# Side chains at the interface of a minibinder and Hcp1

The target was an Hcp1 family type VI secretion system effector: MAQDIFLKIDGINGESLDDSHKDEIEVLNWNWEIQQESTMHTGSGGGAGKASVKDLTFEHAIDRASPNLMKYALTGKHVDQAVLVMRKAGGNPLEYLKLTMSDVIITRVRPSGSRDDTERSRETVSLSFAKVKQEYVVQNAQGGSGGAVTTSFDIKGNKET

The starting design was a 63-residue minibinder: SDEDLTKEEVEERLSRAAEEIDELVERMRASGGGEASDLDEEIVRRMLEMMAFMRRWKRALAQ

This is the structural model for those sequences.
Amino acid sequence: MAQDIFLKIDGINGESLDDSHKDEIEVLNWNWEIQQESTMHTGSGGGAGKASVKDLTFEHAIDRASPNLMKYALTGKHVDQAVLVMRKAGGNPLEYLKLTMSDVIITRVRPSGSRDDTERSRETVSLSFAKVKQEYVVQNAQGGSGGAVTTSFDIKGNKET
Amino acid sequence: SDEDLTKEEVEERLSRAAEEIDELVERMRASGGGEASDLDEEIVRRMLEMMAFMRRWKRALAQ
Repeated sequence: MAQDIFLKIDGINGESLDDSHKDEIEVLNWNWEIQQESTMHTGSGGGAGKASVKDLTFEHAIDRASPNLMKYALTGKHVDQAVLVMRKAGGNPLEYLKLTMSDVIITRVRPSGSRDDTERSRETVSLSFAKVKQEYVVQNAQGGSGGAVTTSFDIKGNKET
Repeated sequence: SDEDLTKEEVEERLSRAAEEIDELVERMRASGGGEASDLDEEIVRRMLEMMAFMRRWKRALAQ
């Protein structure tokens, strides 16, 4: 893996020592999807299908963020913002993807143990959010930033912003 | 009993548990080898206890 992944969750400190992402959560992997679903349930009034933005799920090694992630999940505490960044590692690192999630709730925390006692246990965490902004940075011909391509989605309003 | 706690008392219990776990995490960061592995197991156990506590409390409220 030739990249770094950091997640900053308001109110929750991780263990990153990175100069640009100090105290953020070091993420091992993540996934996120948008799914179109029918609204045929009787409680919805039978409206047309609308896009369903699924929770973002990530995995990290158990760290100082873990007890607060569990507490927030169990109490349903609202978080203003969570920001995930992907950065190419190396001598000239580039932060090429940034996801800014707003109005966040931690919906799942799933710790798992390991038989390998040389590594920390891991946990999988899911985030639900009302809005998301995605910024992708294209590398220019000189190897630096060529500009950002931005997409935003307001899940409560079901519209692009 | 634990099942008679108010929401505020439950949140205080969770906050105290999180603080205790944070202390274990700091010890784990400062240690290595077998001690770090033992602390890792204790941290996970305590997080699962937070979950079990909340499930018992919520179940009691539903009855």

All structures and binding effects described here were computed, and none was measured.

## The target helix and the region around Ser121

The first variant combined S15D, D40E and M50A. Binder Ser15 had grazed target Lys71, Asp40 had packed against Arg120 and Ser121 and hydrogen-bonded to the latter, and Met50 had covered Met70 and Lys71. All told, the variant was predicted to bind more weakly. Asp15 gained a salt bridge to target Lys71, but Ala50 no longer reached that lysine, and Glu40 lost the bond to the Ser121 side chain. The losses probably outweighed the gain.

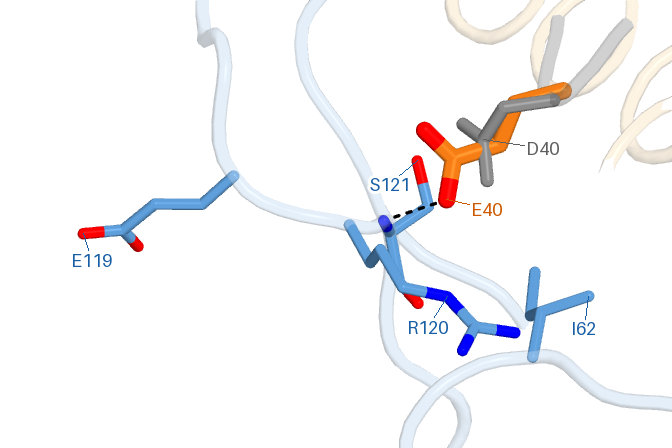
D40E beside target Ile62, Glu119, Arg120 and Ser121, with the old side chain gray, the new one orange and target residues blue. In every panel, a dashed line is a polar contact in that particular model; the text goes by what most predictions agree on, which may be fewer bonds.

Next came L14F, M28R and M54W. Binder Leu14 had touched target Lys71 and Leu74, Met28 had touched Arg120, and Met54 had touched Leu74. Following these mutations, the binder was expected to bind far less tightly. No reliable pose emerged. Crowding near target Leu74 and repulsion from Arg120 were both possible causes.

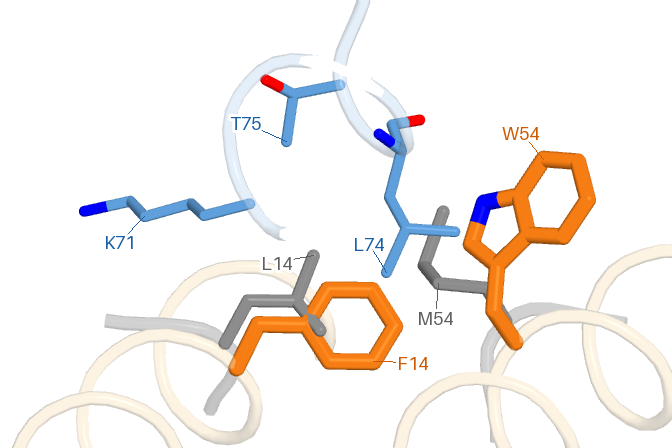
L14F and M54W with target Lys71, Leu74 and Thr75.

S37A and E41R changed the binder's second helix, where Ser37 had brushed target Asp117 and Glu41 had lacked a steady partner. With both in place, modelled binding was far better, and this became the running best. Ala37 packed against Asp117, while Arg41 formed a salt bridge with it. Replacing a negative charge with a positive one beside this loop aspartate likely helped, although neither mutation was tested alone.

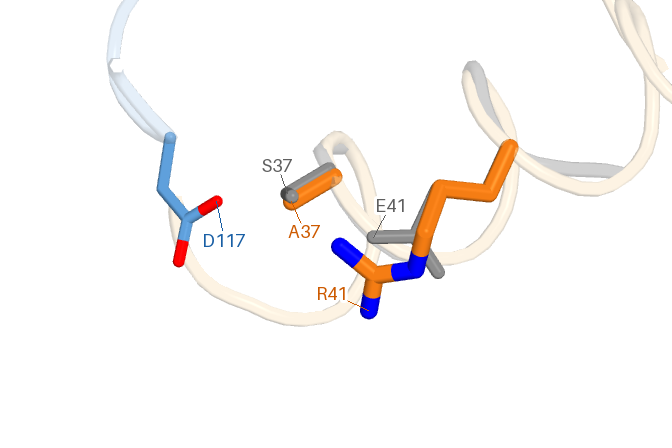
S37A and E41R with target Asp117.

D40E was then paired with L48R. Binder Asp40 had held target Arg120 and Ser121, and Leu48 had scarcely reached Pro111. For predicted binding, the pair was very harmful. Arg48 hydrogen-bonded to the Pro111 backbone, but Glu40 lost the Ser121 side-chain bond and binder Met28 left Arg120, suggesting a poorer local fit.

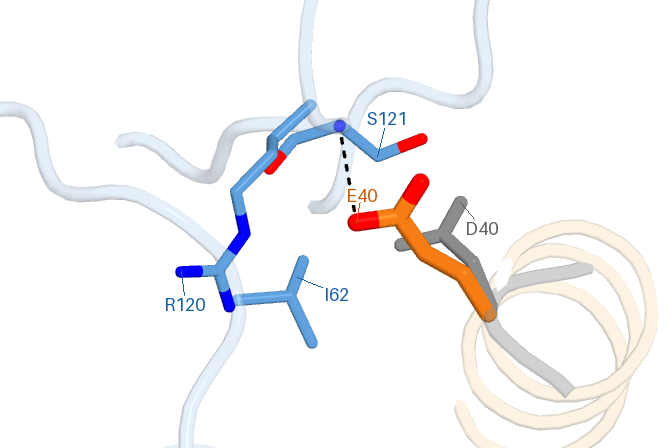
D40E with target Ile62, Arg120 and Ser121.

M51Y replaced a binder methionine that had rested on target Leu74. Edited this way, the binder was predicted to bind much less strongly. Tyr51 only grazed Leu74, so its rigid ring perhaps fitted poorly where a flexible chain had settled.

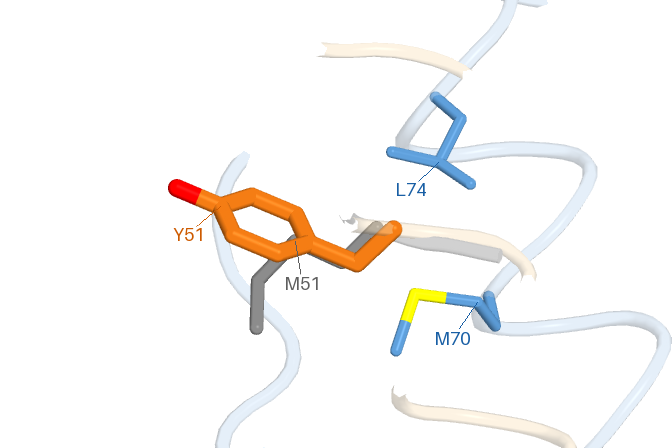
M51Y with target Met70 and Leu74.

E26D, M47D and M50V shortened three side chains. Binder Glu26 had formed a salt bridge with target Arg64, Met47 had contacted Ile62, Ser66 and Met70, and Met50 had covered Met70 and Lys71. Overall, computed binding was far weaker. The pose shifted, Asp26 and Val50 kept only marginal contacts, and Asp47 retained just target Ile62. Placing a charge in a largely nonpolar patch was probably costly.

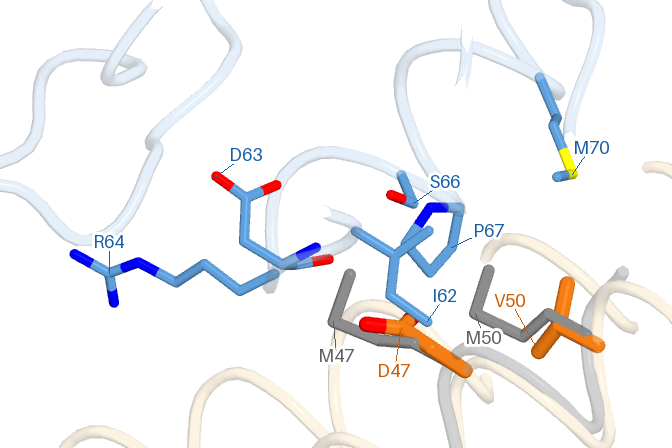
M47D and M50V near target Ile62, Ser66 and Met70, with the old binder laid onto the new pose.

## Leu74 and the loop residues Asp117 and Arg120

M54H changed a binder methionine that had lain against target Leu74. After this mutation, the binder was expected to bind more tightly, and it became the running best. His54 kept the packing and added a hydrogen bond to the Leu74 backbone, while binder Glu11 gained contact with target Thr75. Histidine apparently suited this site by offering both a flat surface and a polar nitrogen.

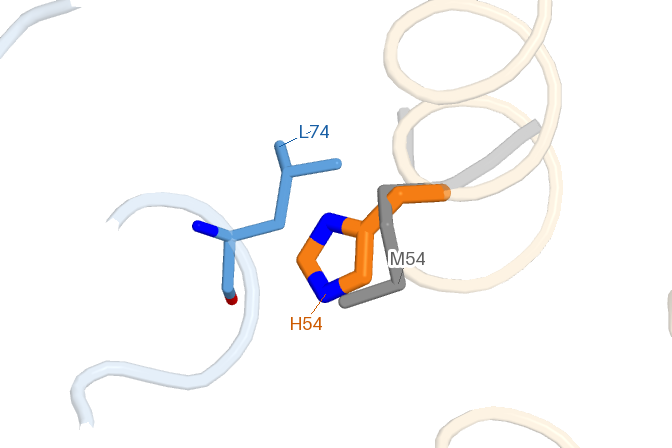
M54H with target Leu74.

D40E was next made alone, lengthening the binder aspartate that had engaged target Arg120 and Ser121. With it in place, predicted binding was far worse. Glu40 still hydrogen-bonded to Ser121, but both it and binder Met28 lost their packing against Arg120. Since the charge was unchanged, the extra methylene likely disturbed the local geometry.

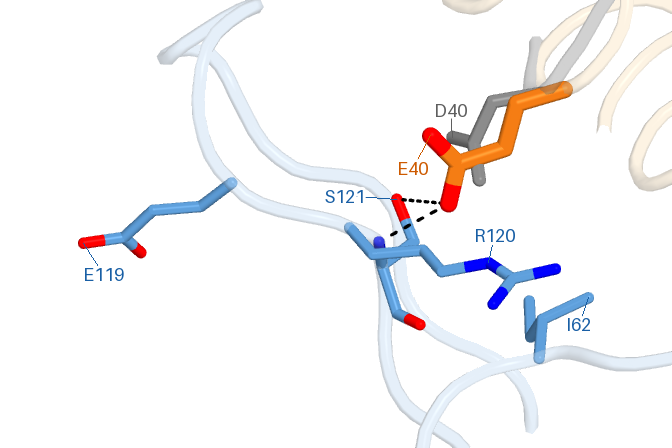
D40E with target Ile62, Glu119, Arg120 and Ser121.

I21W and A37R enlarged binder Ile21, which had sat on target Pro67, and Ala37, which had by then only brushed Asp117. For modelled binding, this was very damaging. The binder could not be placed with confidence, so crowding by tryptophan remained a guess.

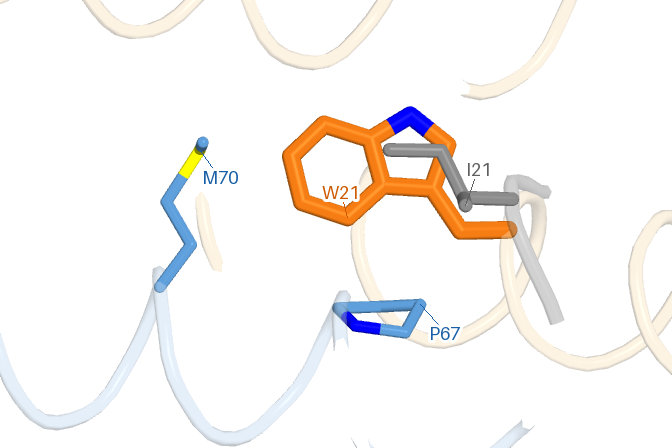
I21W with target Pro67 and Met70.

## Around Arg64, Met70 and Pro111

D22E, L48W and M51I came together. Binder Asp22 had formed a salt bridge with target Arg64, Leu48 had touched Pro111, and Met51 had touched Met70. So edited, the binder was predicted to bind about as strongly, and the running best stood. Glu22 traded the salt bridge for a hydrogen bond to target Asn68, while Trp48 and Ile51 kept the old partners, which may explain the even result.

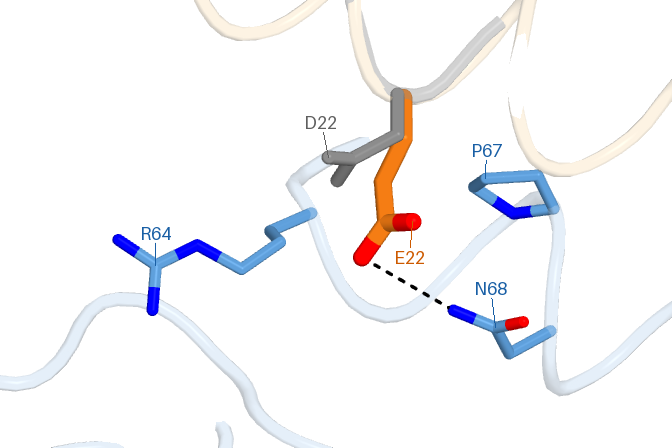
D22E with target Arg64, Pro67 and Asn68.

Another variant carried M28Y, D40S and M51N. Binder Met28 and Asp40 had shared target Arg120, Asp40 had also held Ser121, and Met51 had met Met70. All told, it bound far more weakly in the prediction. Tyr28 stayed on Arg120, Ser40 kept its hydrogen bonds but lost its packing, and Asn51 moved to target Leu74. Smaller polar residues may have left the interface underfilled.

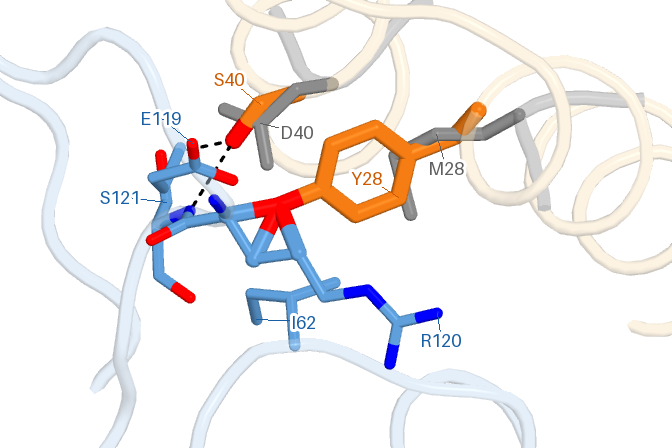
D40S and M28Y with target Ile62, Glu119, Arg120 and Ser121.

D22E returned with M47R. Binder Asp22 had paired with target Arg64, and Met47 had lain over Ser66 and Met70. Following both mutations, expected binding was far less tight, with no dependable pose. Because D22E had been tolerated in other company, a long, charged arginine in this packed site was the likelier cause.

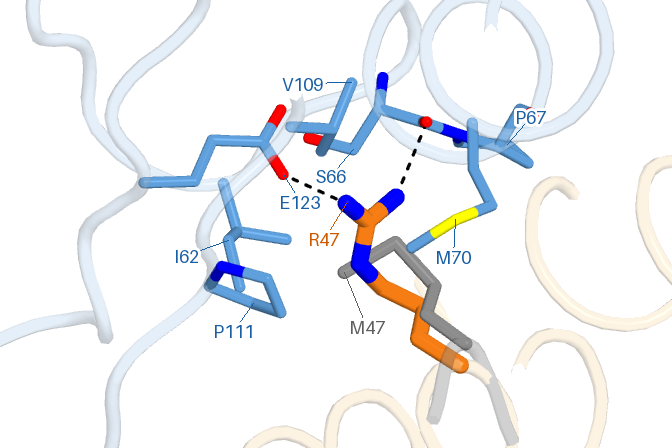
M47R with target residues including Ser66, Pro67, Met70 and Pro111.

## Along both binder helices

L14I, M28W and H54N followed. Binder Leu14 and His54 had contacted target Leu74, and Met28 had contacted Arg120. With these in place, modelled binding was far worse. Ile14 reached target Lys71, Leu74 and Thr75, and Trp28 kept Arg120, but Asn54 lacked the backbone hydrogen bond and binder Glu26 lost its salt bridge to target Arg64. The wider packing seemingly did not compensate.

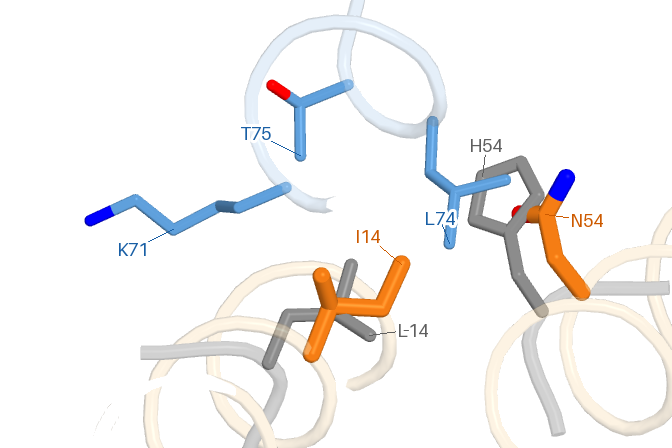
L14I and H54N with target Lys71, Leu74 and Thr75.

M28K, D40E and H54P altered the binder's contacts with target Arg120, Ser121 and Leu74. For computed binding, the combination was very harmful. Lys28 put positive charge near Arg120, Glu40 held only Ser121, and Pro54 made no steady contact. Repulsion and a proline-distorted helix may have added to the cost of D40E.

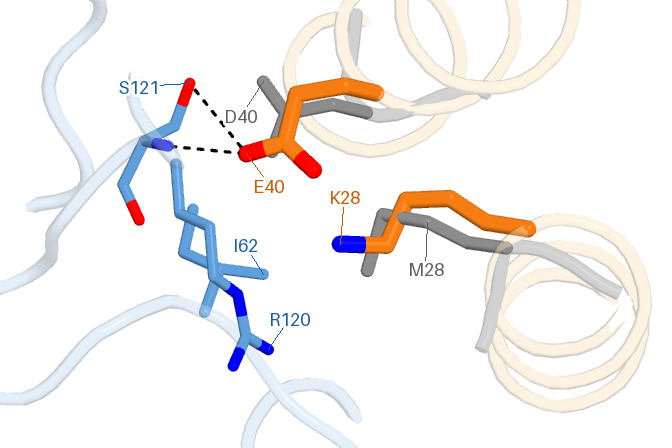
D40E and M28K with target Ile62, Arg120 and Ser121.

E11I, I43M and M51I were also combined. Binder Glu11 had rested on target Thr75, Ile43 had grazed Ile62, and Met51 had touched Met70. With these changes, the binder was predicted to bind much less strongly. Ile11 scarcely reached Thr75, Met43 met target Asp63, and Ile51 kept Met70. Binder Val25 and Met28 lost Asp63 and Arg120 respectively, suggesting a loosened first helix.

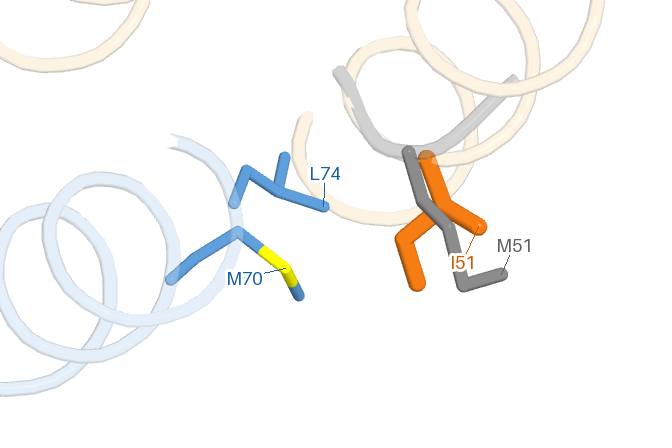
M51I with target Met70 and Leu74.

L14R, I21F and M51V replaced binder residues that had packed against target Leu74, Pro67 and Met70, respectively. Altogether, the variant was modelled as binding far more weakly. No trustworthy pose was available to explain this, although arginine was plausibly a poor partner for nonpolar Leu74.

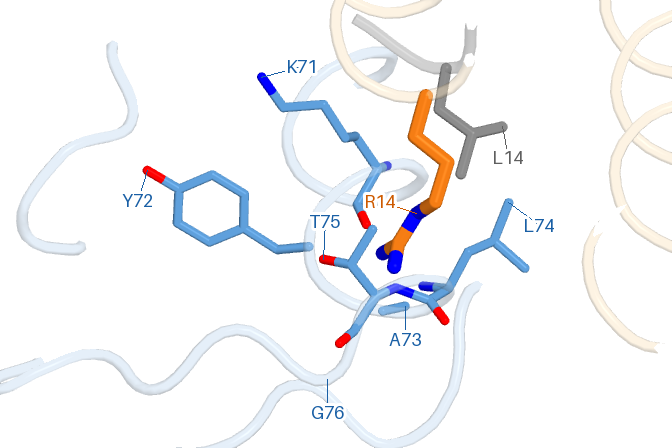
L14R near target Lys71, Leu74 and Thr75, with the variant laid onto the earlier design's pose.

L14F, V25T and E26Q all lay in the binder's first helix. Leu14 had touched target Leu74, Val25 had touched Asp63 and Arg64, and Glu26 had paired with Arg64. Afterwards, the binder was expected to bind far less tightly. Phe14 added target Thr75 and Thr25 kept the old contacts, but neutral Gln26 had no steady partner. The missing salt bridge probably contributed, as perhaps did binder Asp40 leaving target Arg120.

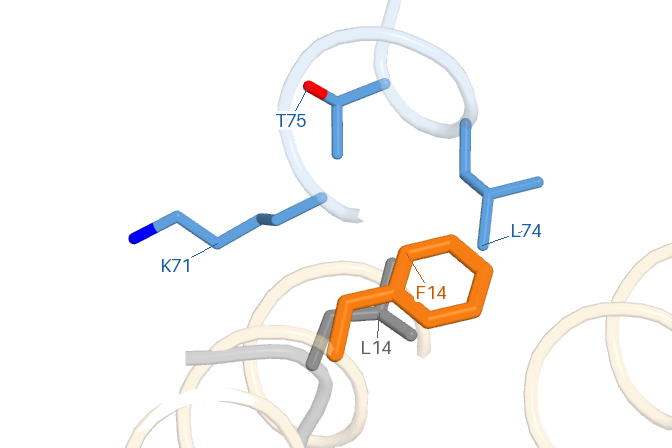
L14F with target Lys71, Leu74 and Thr75.

E11Q, D40E and H54R changed the binder residues facing target Thr75, Arg120 with Ser121, and Leu74. For predicted binding, the set was very detrimental. Arg54 preserved histidine's contacts, but Gln11 only brushed Thr75 and Glu40 lost the Ser121 side-chain bond. Binder Met28 and Glu26 also lost their partners. Given its effect alone, D40E could have accounted for the result.

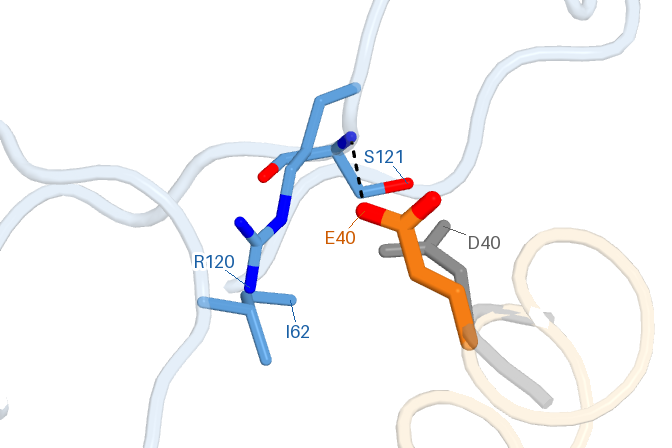
D40E with target Ile62, Arg120 and Ser121.

D22E was also joined by D38R and M47L. Binder Asp22 had paired with target Arg64, Asp38 had made no steady contact, and Met47 had covered Ser66 and Met70. Edited this way, the binder was predicted to bind more strongly and became the running best. Glu22 hydrogen-bonded to target Asn68, Arg38 remained unpartnered, and Leu47 added Pro67 and Pro111 to the old contacts. Branched leucine likely filled the site better, although its effect was not isolated.

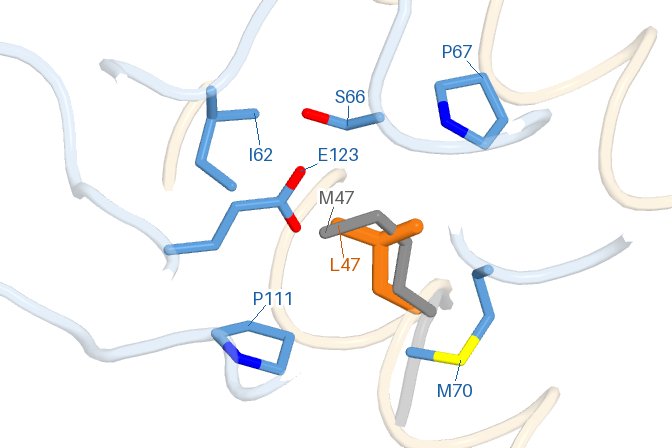
M47L with target residues including Ser66, Pro67, Met70 and Pro111.

## The whole interface

The overall best design carried D22E, S37A, D38R, E41R, M47L and M54H. It had a confidently modelled interface and was predicted to bind far better than the start.

Its sequence was: SDEDLTKEEVEERLSRAAEEIEELVERMRASGGGEAARLDREIVRRLLEMMAFHRRWKRALAQ

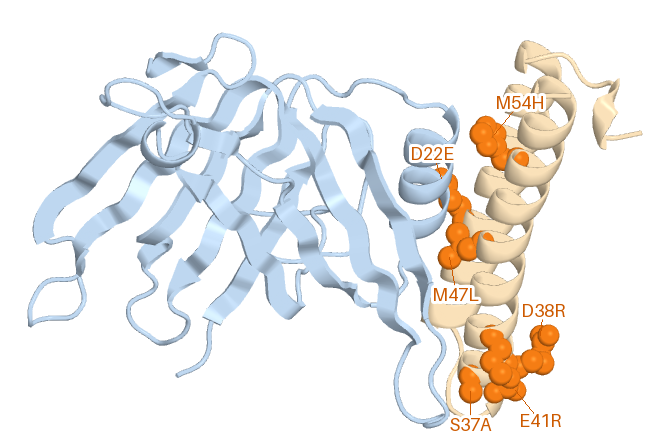
The final complex, with the target pale blue, the binder pale orange and side chains that differ from the start as orange spheres.

The predictions favored moderately sized nonpolar side chains at binder positions 14, 21, 47, 50 and 51, against the target helix from Ser66 to Leu74. Around them, they favored well-matched polar groups: binder Asp40 at target Ser121, Arg41 (alongside Ala37) at Asp117, Glu26 at Arg64, and His54 at the Leu74 backbone. The best designs also kept binder Met28 against target Arg120.

The clearest things to avoid were glutamate at binder position 40 and tyrosine at 51, each strongly disfavored alone. Charges at 14 or 47, positive residues at 28, and aromatic rings at 14 or 21 also accompanied much weaker predicted binding, but were seen only together with other mutations.